Designing a nanobody against a fungal ubiquitin-like domain

How does a binder grip a surface where long, positively charged side chains lie among greasy ones and exposed backbone? Charges and backbone groups give up water when covered and need new partners, while nonpolar groups need a matching shape. That is the problem posed by this site on a ubiquitin-like domain-containing protein from Tulasnella calospora MUT 4182.

The target sequence is: MSDFKLIVTDKLGRQVTVTANPSTTVDQLKELVADKTGLSGPEIILGKKNTYVIYSNGTATLSNYKIDERTPLFMRQ

The starting binder, a 122-residue nanobody, is: QVQLQESGGGLVQAGGSLRLSCAVSGSISSLNDVDWYRQAPGKQRELVASLTRGGRTNYADSVKGRFTITRDNAKNTVYLQMNSLKPEDTAVYYCHAVRVIIPGGDRIQPYWGQGTQVTVSS

Co-folded model of the target and the binder:
């Protein structure tokens, strides 16, 4: 099971890159983004970029949501 | 259902100020982030300012330091204070908001206002 990079884009088009793996939970991913951006992790809402889909289950893993290195992510607060 | 109605646009000379209002029909507290977009003739709609539920603000570089977004939950209103206006700020300004829908679906519901014209003369 290998780590991979995820690109998370905000509403202004700014990007942050985080390293995760298939067992990373959504809550853990929020904290990785928070660490790089200075945001509050619990206030971050993650979704699939260019869709209306959000990943609301904080204990679900990236593999549960089928998120991999090719999945573009979007964040809002 | 949420509806957004902008007001406060008009004609102003360069260097002047305007305050736009976005009245929310329904509870503004049910909305997540609230934004102002603008669209000049022949150009794509662009994000101008964003205000998160937690109070964090973000601005496009072209307006940073001149525009301020605020929110008054008691009045169900979002404001955009626009100072030091320039002719290139001429556009239709749109209020935009989202509501996060959980449970029942992991999704967002977007809402748009009708827009208000801002014209800055030299």
């Amino acid at each position: 099971m290998s780590d991979f990079k995820l690109i998370v884009t905000d509403k202004l088009g700014r990007q942050v890159t985080v390293t995760a793996n298939p067992s990373t939970t959504v809550d853990q991913l929020k904290e990785l983004v928070a660490d790089k951006t200075g945001l509050s992790g619990p206030e971050i809402i993650l979704g699939k970029k260019n869709t209306y889909v959000i990943y609301s289950n904080g204990t679900a893993t990236l593999s549960n949501y089928k998120i991999d290195e090719r999945t573009p992510l979007f964040m809002r607060q | 259902q949420v509806q957004l109605q902008e007001s406060g646009g008009g004609l102003v000379q360069a260097g002047g100020s305007l305050r736009l209002s976005c009245a929310v029909s329904g509870s503004i507290s049910s909305l997540n982030d609230v934004d102002w977009y603008r669209q000049a003739p022949g150009k794509q709609r662009e994000l101008v300012a964003s205000l998160t539920r937690g109070g964090r603000t973000n601005y496009a570089d072209s307006v940073k330091g001149r525009f301020t977004i605020t929110r008054d939950n008691a009045k169900n209103t979002v404001y955009l204070q626009m100072n030091s206006l320039k002719p290139e700020d001429t556009a239709v300004y749109y209020c935009h908001a989202v509501r996060v829908i959980i449970p029942g679906g992991d999704r967002i519901q977007p809402y748009w206002g009708q827009g208000t014209q801002v014209t800055v003369s030299s």

All structures and binding outcomes here are computed, and none is measured. Numbering runs sequentially along each chain, without an antibody scheme. Residues belong to the binder unless identified as the target's, and CDR1, CDR2 and CDR3 are its binding loops. Each variant is made from the running best and compared with it.

In CDR2, N58 rests against target L12 and hydrogen-bonds to target R14. Could you tell me whether N58E is predicted to hurt the interaction? No, it should help, and this variant becomes the running best. Glutamate keeps the contact with target L12 and forms a salt bridge with target R14. Giving that positive side chain a negative partner plausibly contributes to the gain.

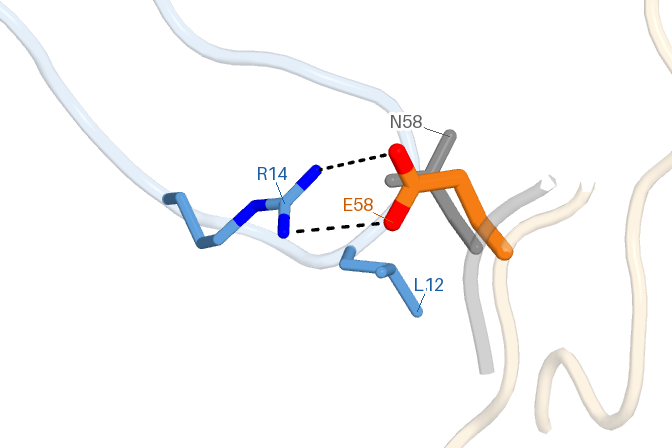
N58E beside target L12 and R14, with the old side chain gray, the new one orange and target residues blue. Only one of the repeated predictions is pictured each time, with dashes for its possible hydrogen bonds; a bond that most other predictions lack is treated as absent in the text.

In CDR3, I108 shares a backbone hydrogen bond with target Y52. What is the verdict on I108L? It is predicted to be beneficial, and the swap is kept. Leucine preserves the bond and settles against target Y52, I54 and R76. It is the same size as isoleucine but branches farther from the backbone, so the advantage probably comes from shape.

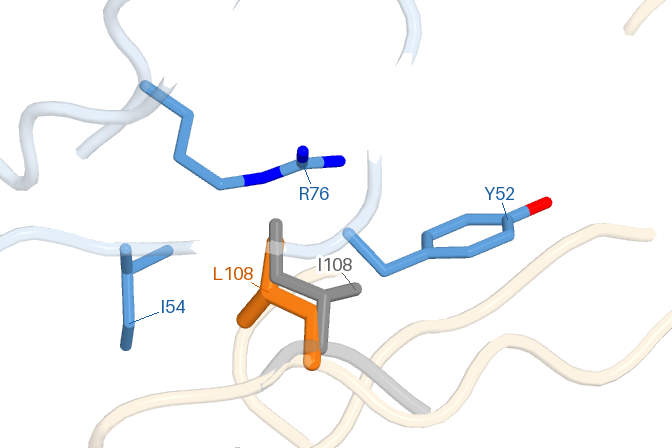
I108L with target Y52, I54 and R76.

In CDR2, S50 hydrogen-bonds to target K11 and Y59 grazes target L12, while L108 holds the contacts just described. What is the computed outcome of S50N, Y59R and L108Y together? Binding is reduced, so the running best stands. N50 loses the hydrogen bond, R59 still only grazes the target, and Y108 keeps leucine's contacts. T52 also parts from target Q77. The losses in CDR2 may be responsible, but the bulkier tyrosine could contribute.

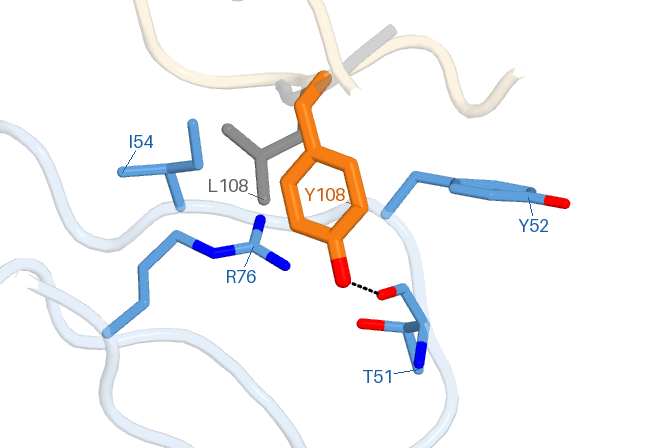
L108Y with target T51, Y52, I54 and R76.

In CDR1, L31 has no lasting target contact and N32 brushes target I45, while E58 pairs with target R14. True or false: the variant with L31F, N32H and E58N is predicted to bind less tightly? False; predicted binding is roughly equal, and the swaps are not kept. H32 leans on target I45, F31 finds no partner, and N58 gives up the salt bridge. In CDR3, V98 and V100 lose touch with target R76 and I54, respectively. A gain at position 32 may offset these losses.

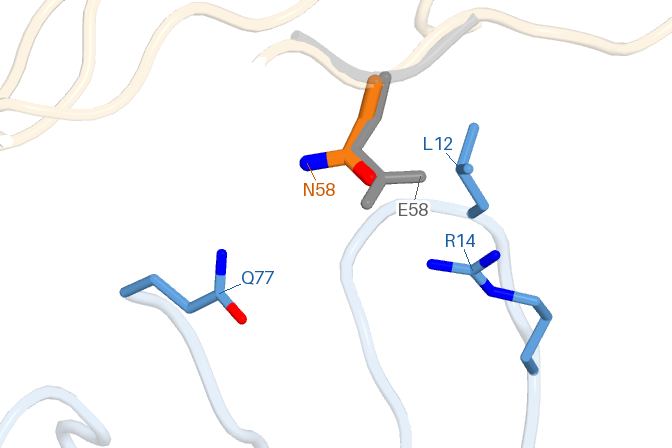
E58N with target L12, R14 and Q77.

D33 in CDR1 forms salt bridges with target K11 and R76. Is the D33Y variant modelled as a stronger binder than the running best? No, as a weaker one, and it is set aside. Tyrosine lies against target R76 and hydrogen-bonds to it, but the salt bridges disappear, as does V98's contact with that arginine. Lost charge, added bulk or both could explain the decline.

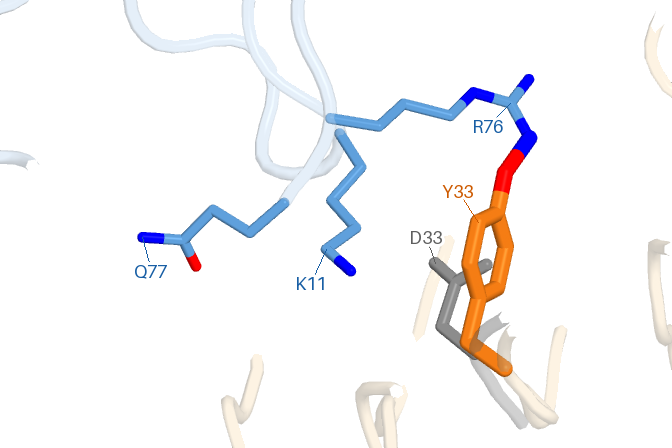
D33Y with target K11, R76 and Q77.

E58 has its salt bridge with target R14, and G104 in CDR3 makes no regular contact. Are E58M and G104L together expected to enhance or reduce affinity? They are expected to do neither, and the running best is unchanged. Methionine trades the salt bridge for contact with target L12, while L104 stays unengaged. Nonpolar packing may be able to stand in for charge at position 58, though the second swap leaves that uncertain.

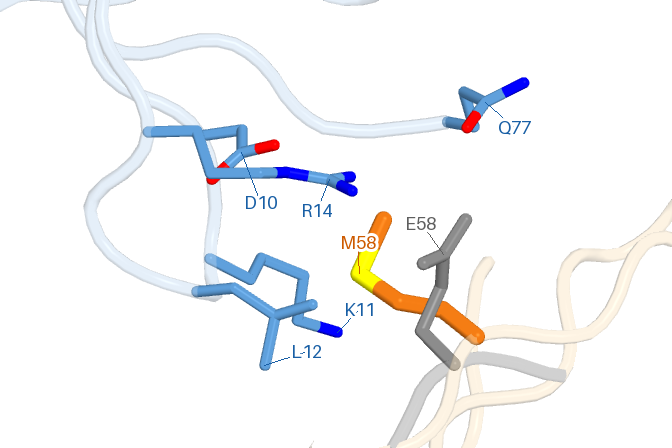
E58M with target D10, K11, L12, R14 and Q77.

D33 still bridges to target K11 and R76, and I102 in CDR3 has no stable contact in the running best. Could you say whether D33A with I102L is predicted to hurt the interaction? No, the pair should help, and both swaps are carried forward. A33 only skims target R76 and Q77, and L102 has no steady partner.

Around them, the charges regroup. D35 in CDR1 switches its salt bridge from target K11 to target R76, and E58 picks up target K11 while coming near the like charge of target D10. S50 loses its bond to target K11, and L108 leaves target R76. A small residue at position 33 may give the neighbors room that tyrosine does not, although alanine is not tested alone.

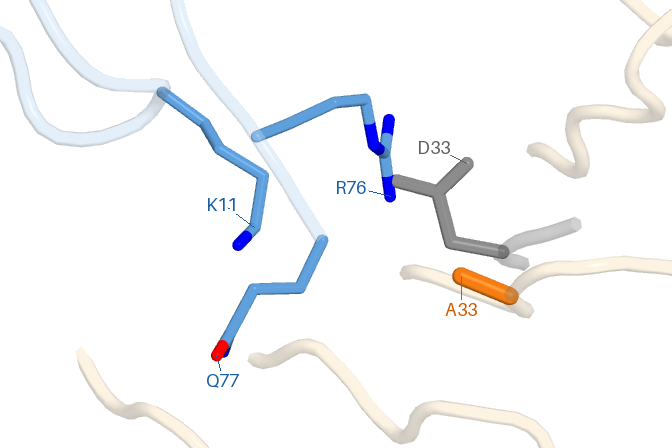
D33A with target K11, R76 and Q77.

In CDR3, D106 bonds backbone to backbone with target I54, and P110 rests on target Y52. What is the verdict on D106M with P110Y? The prediction is strongly detrimental, and both are dropped. The backbone bond and the contact with target Y52 survive, so the contacts do not explain the fall. Proline's rigidity or aspartate's polarity may support the loop's shape.

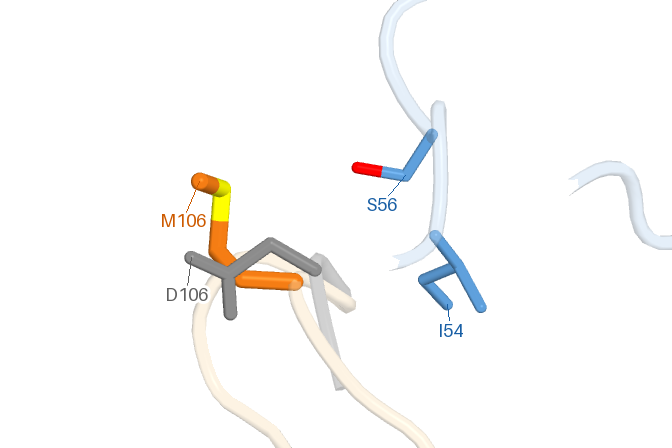
D106M with target I54 and S56.

D35 now pairs with target R76, and R56 in CDR2 lies against target Q77. What is the predicted outcome of D35H with R56G? It is a large reduction in binding, and the variant is discarded. No reliable bound arrangement emerges, so its contacts cannot be read. Removing an acid that faces an arginine is a plausible cause, as is loosening CDR2 with glycine.

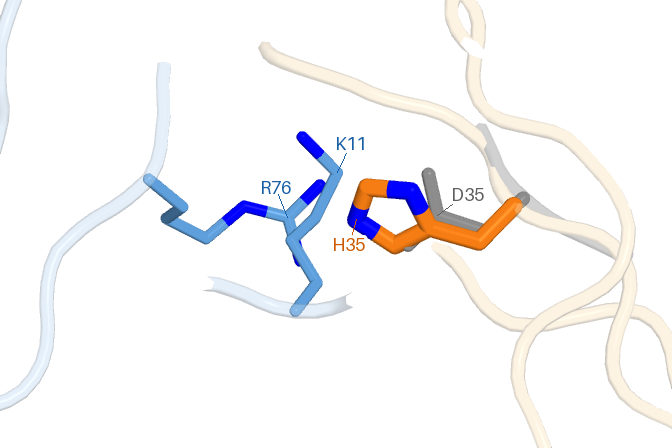
D35H with target K11 and R76, the variant overlaid on the earlier design's pose.

D106 and L108 make backbone bonds to target I54 and Y52, respectively, and L108 also touches target I54. True or false: the variant with D106L and L108W is predicted to bind less tightly? True, far less tightly, so the running best stands. The backbone bonds persist, and tryptophan touches target Y52 as well as I54. Its large ring may fit awkwardly, or the aspartate may be missed; the contacts do not settle it.

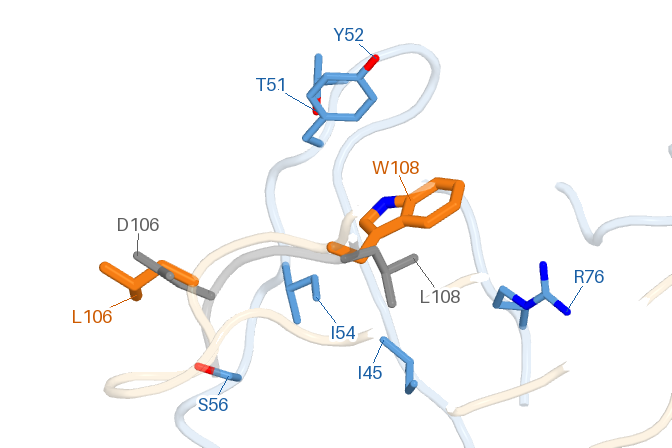
L108W and D106L with target I45, Y52, I54, S56 and R76.

A33 lightly touches target R76 and Q77, and R56 rests on that same glutamine. Is the variant with A33P and R56Y a stronger predicted binder than the running best? No, it is much weaker and is not kept. Its position on the target is too uncertain to assign contacts. Proline may distort CDR1, or tyrosine may be a poor substitute for the flexible, charged arginine.

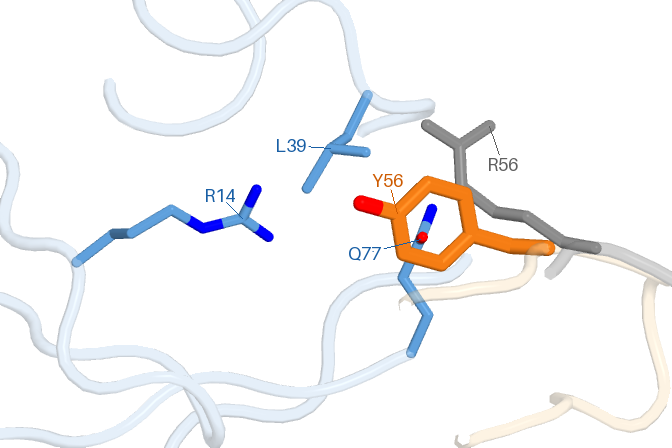
R56Y with target R14, L39 and Q77.

N32 currently has no steady contact, nor does P103 in CDR3, and H96 in CDR3 just reaches target R76. Are N32H, H96N and P103S together expected to enhance or reduce affinity? They are expected to enhance it, and all join the running best. H32 nestles against target I45 and Q77 and hydrogen-bonds to the latter's backbone, while N96 and S103 make no lasting contact.

Elsewhere, D35 and S50 regain target K11 and D106 meets target S56, while E58 releases target K11 and V100 leaves target I54. Histidine, whose ring can both pack and hydrogen-bond, offers the most visible explanation, but its effect cannot be separated from those of its companions.

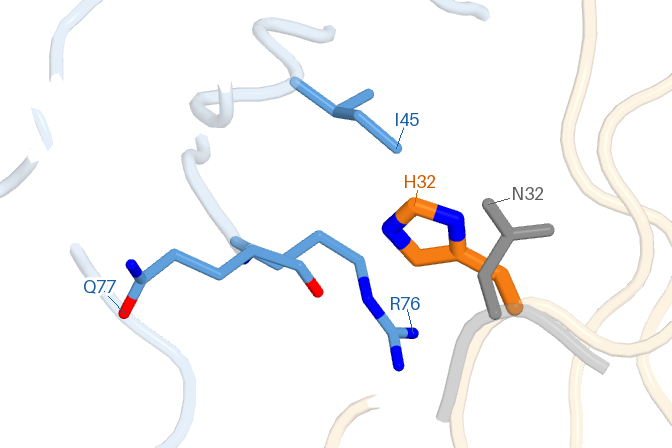
N32H with target I45, R76 and Q77.

R107 in CDR3 skims target Y52, V53 and I54, while L108 lies against target Y52 and I54. Would you let me know whether R107K with L108Y is predicted to hurt the interaction? Yes, it likely hurts a great deal, and neither swap is kept. K107 now presses on target Y52, and Y108 adds target R76 to leucine's contacts. These additions do not explain the loss, though an aromatic ring at position 108 again accompanies a decline.

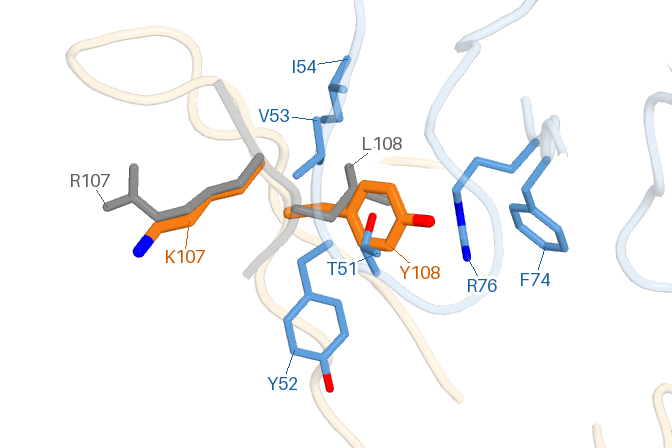
L108Y and R107K with target Y52, V53, I54, F74 and R76.

Y59 has only a glancing contact with target L12, and L108 still sits on target Y52 and I54. What is the verdict on Y59W with L108K? The pair is predicted to be strongly detrimental and is dropped. The binder cannot be placed with confidence. Putting lysine against a nonpolar patch near target R76 is probably costly, though the tryptophan may share the blame.

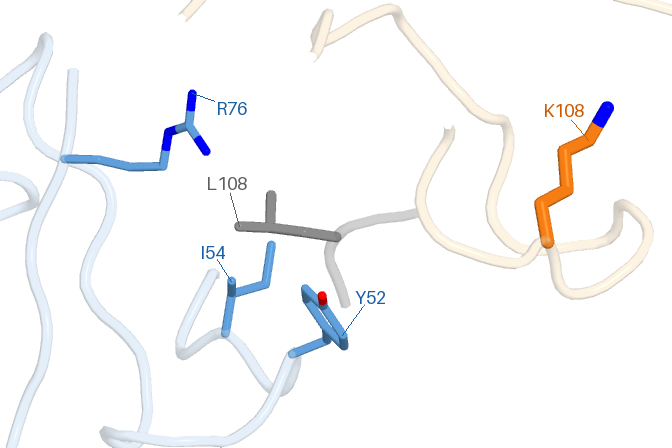
L108K with target Y52, I54 and R76, the variant overlaid on the earlier design's pose.

L108 touches target Y52 and I54 and bonds to the former's backbone. What is the computed outcome of L108F alone? Binding falls sharply, and leucine stays. Phenylalanine retains those contacts and extends to target I45 and R76, while R107 gains target Y52. Touching more of the target is therefore no guarantee of a better prediction. This single swap suggests that a rigid ring fits poorly here, in a way the contacts do not reveal.

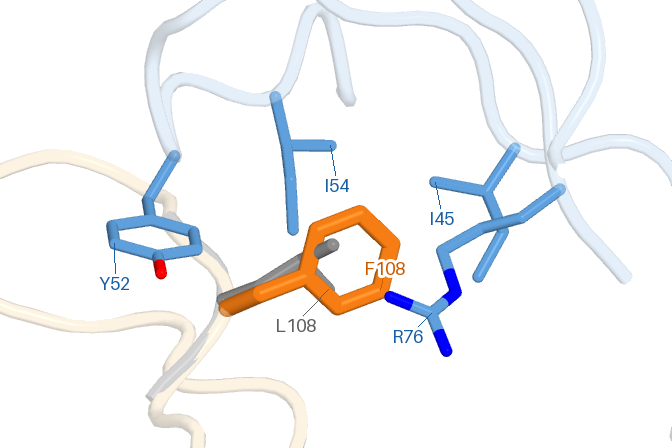
L108F with target I45, Y52, I54 and R76.

Y59 brushes target L12, and L108 covers target Y52 and I54. True or false: the variant with Y59M and L108Q is predicted to bind less tightly? True, by a wide margin, and it is set aside. Q108 keeps leucine's contacts, M59 has no steady partner, and D35 loses its salt bridge with target R76. That loss, or a polar amide on a greasy patch, could account for the result.

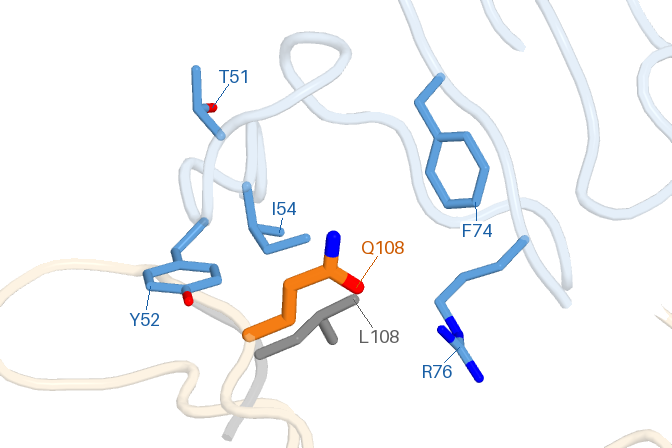
L108Q with target T51, Y52, I54, F74 and R76.

Neither R53 nor G54 in CDR2 has a lasting target contact. Is the variant with R53N and G54N a stronger predicted binder than the running best? Yes, it is stronger and takes over. N53 remains unengaged, and N54 just grazes target E43. S50 moves its hydrogen bond from target K11 to target R76, V98 leaves target R76, and L108 stops packing against target Y52. The contacts give no clear reason for the gain; a reshaped loop or less positive charge near a basic site may contribute.

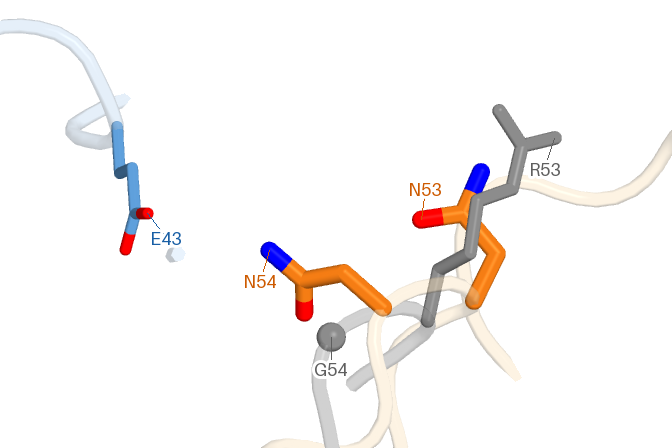
G54N and R53N with target E43.

Which design comes out best overall? This last one does, with a confidently modelled interface and a far better prediction than the start. It carries N32H, D33A, R53N, G54N, N58E, H96N, I102L, P103S and I108L.

Its sequence is: QVQLQESGGGLVQAGGSLRLSCAVSGSISSLHAVDWYRQAPGKQRELVASLTNNGRTEYADSVKGRFTITRDNAKNTVYLQMNSLKPEDTAVYYCNAVRVILSGGDRLQPYWGQGTQVTVSS

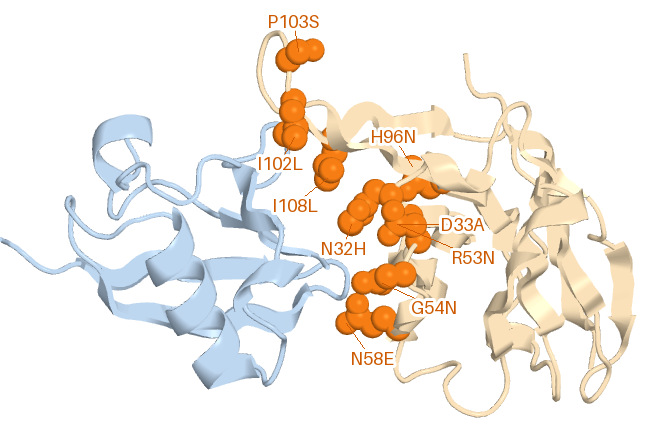
The final complex, with the target pale blue, the binder pale orange and side chains that differ from the start as orange spheres.

What does this target want from a binder? For its basic side chains, the predictions favor well-placed acids, with D35 facing target R76 and E58 facing target R14, although methionine may also serve at 58. The best design adds a small alanine at 33, a serine at 50 that bonds to target R76, and a histidine at 32 against target I45 and Q77. Framework L47 covers target K11 and L12, T52 rests on target Q77, and R56 forms a salt bridge with target E43.

Along CDR3, the predictions favor backbone bonds from positions 106 and 108 to target I54 and Y52, with aspartate at 106 bonding to target S56, leucine at 108 on target I54, and proline at 110 on target Y52. They count most directly against phenylalanine at 108 and tyrosine at 33. On the less certain evidence of combined swaps, they also discourage other aromatic, polar or charged residues at 108, proline at 33, and replacing D35, R56, D106 or P110.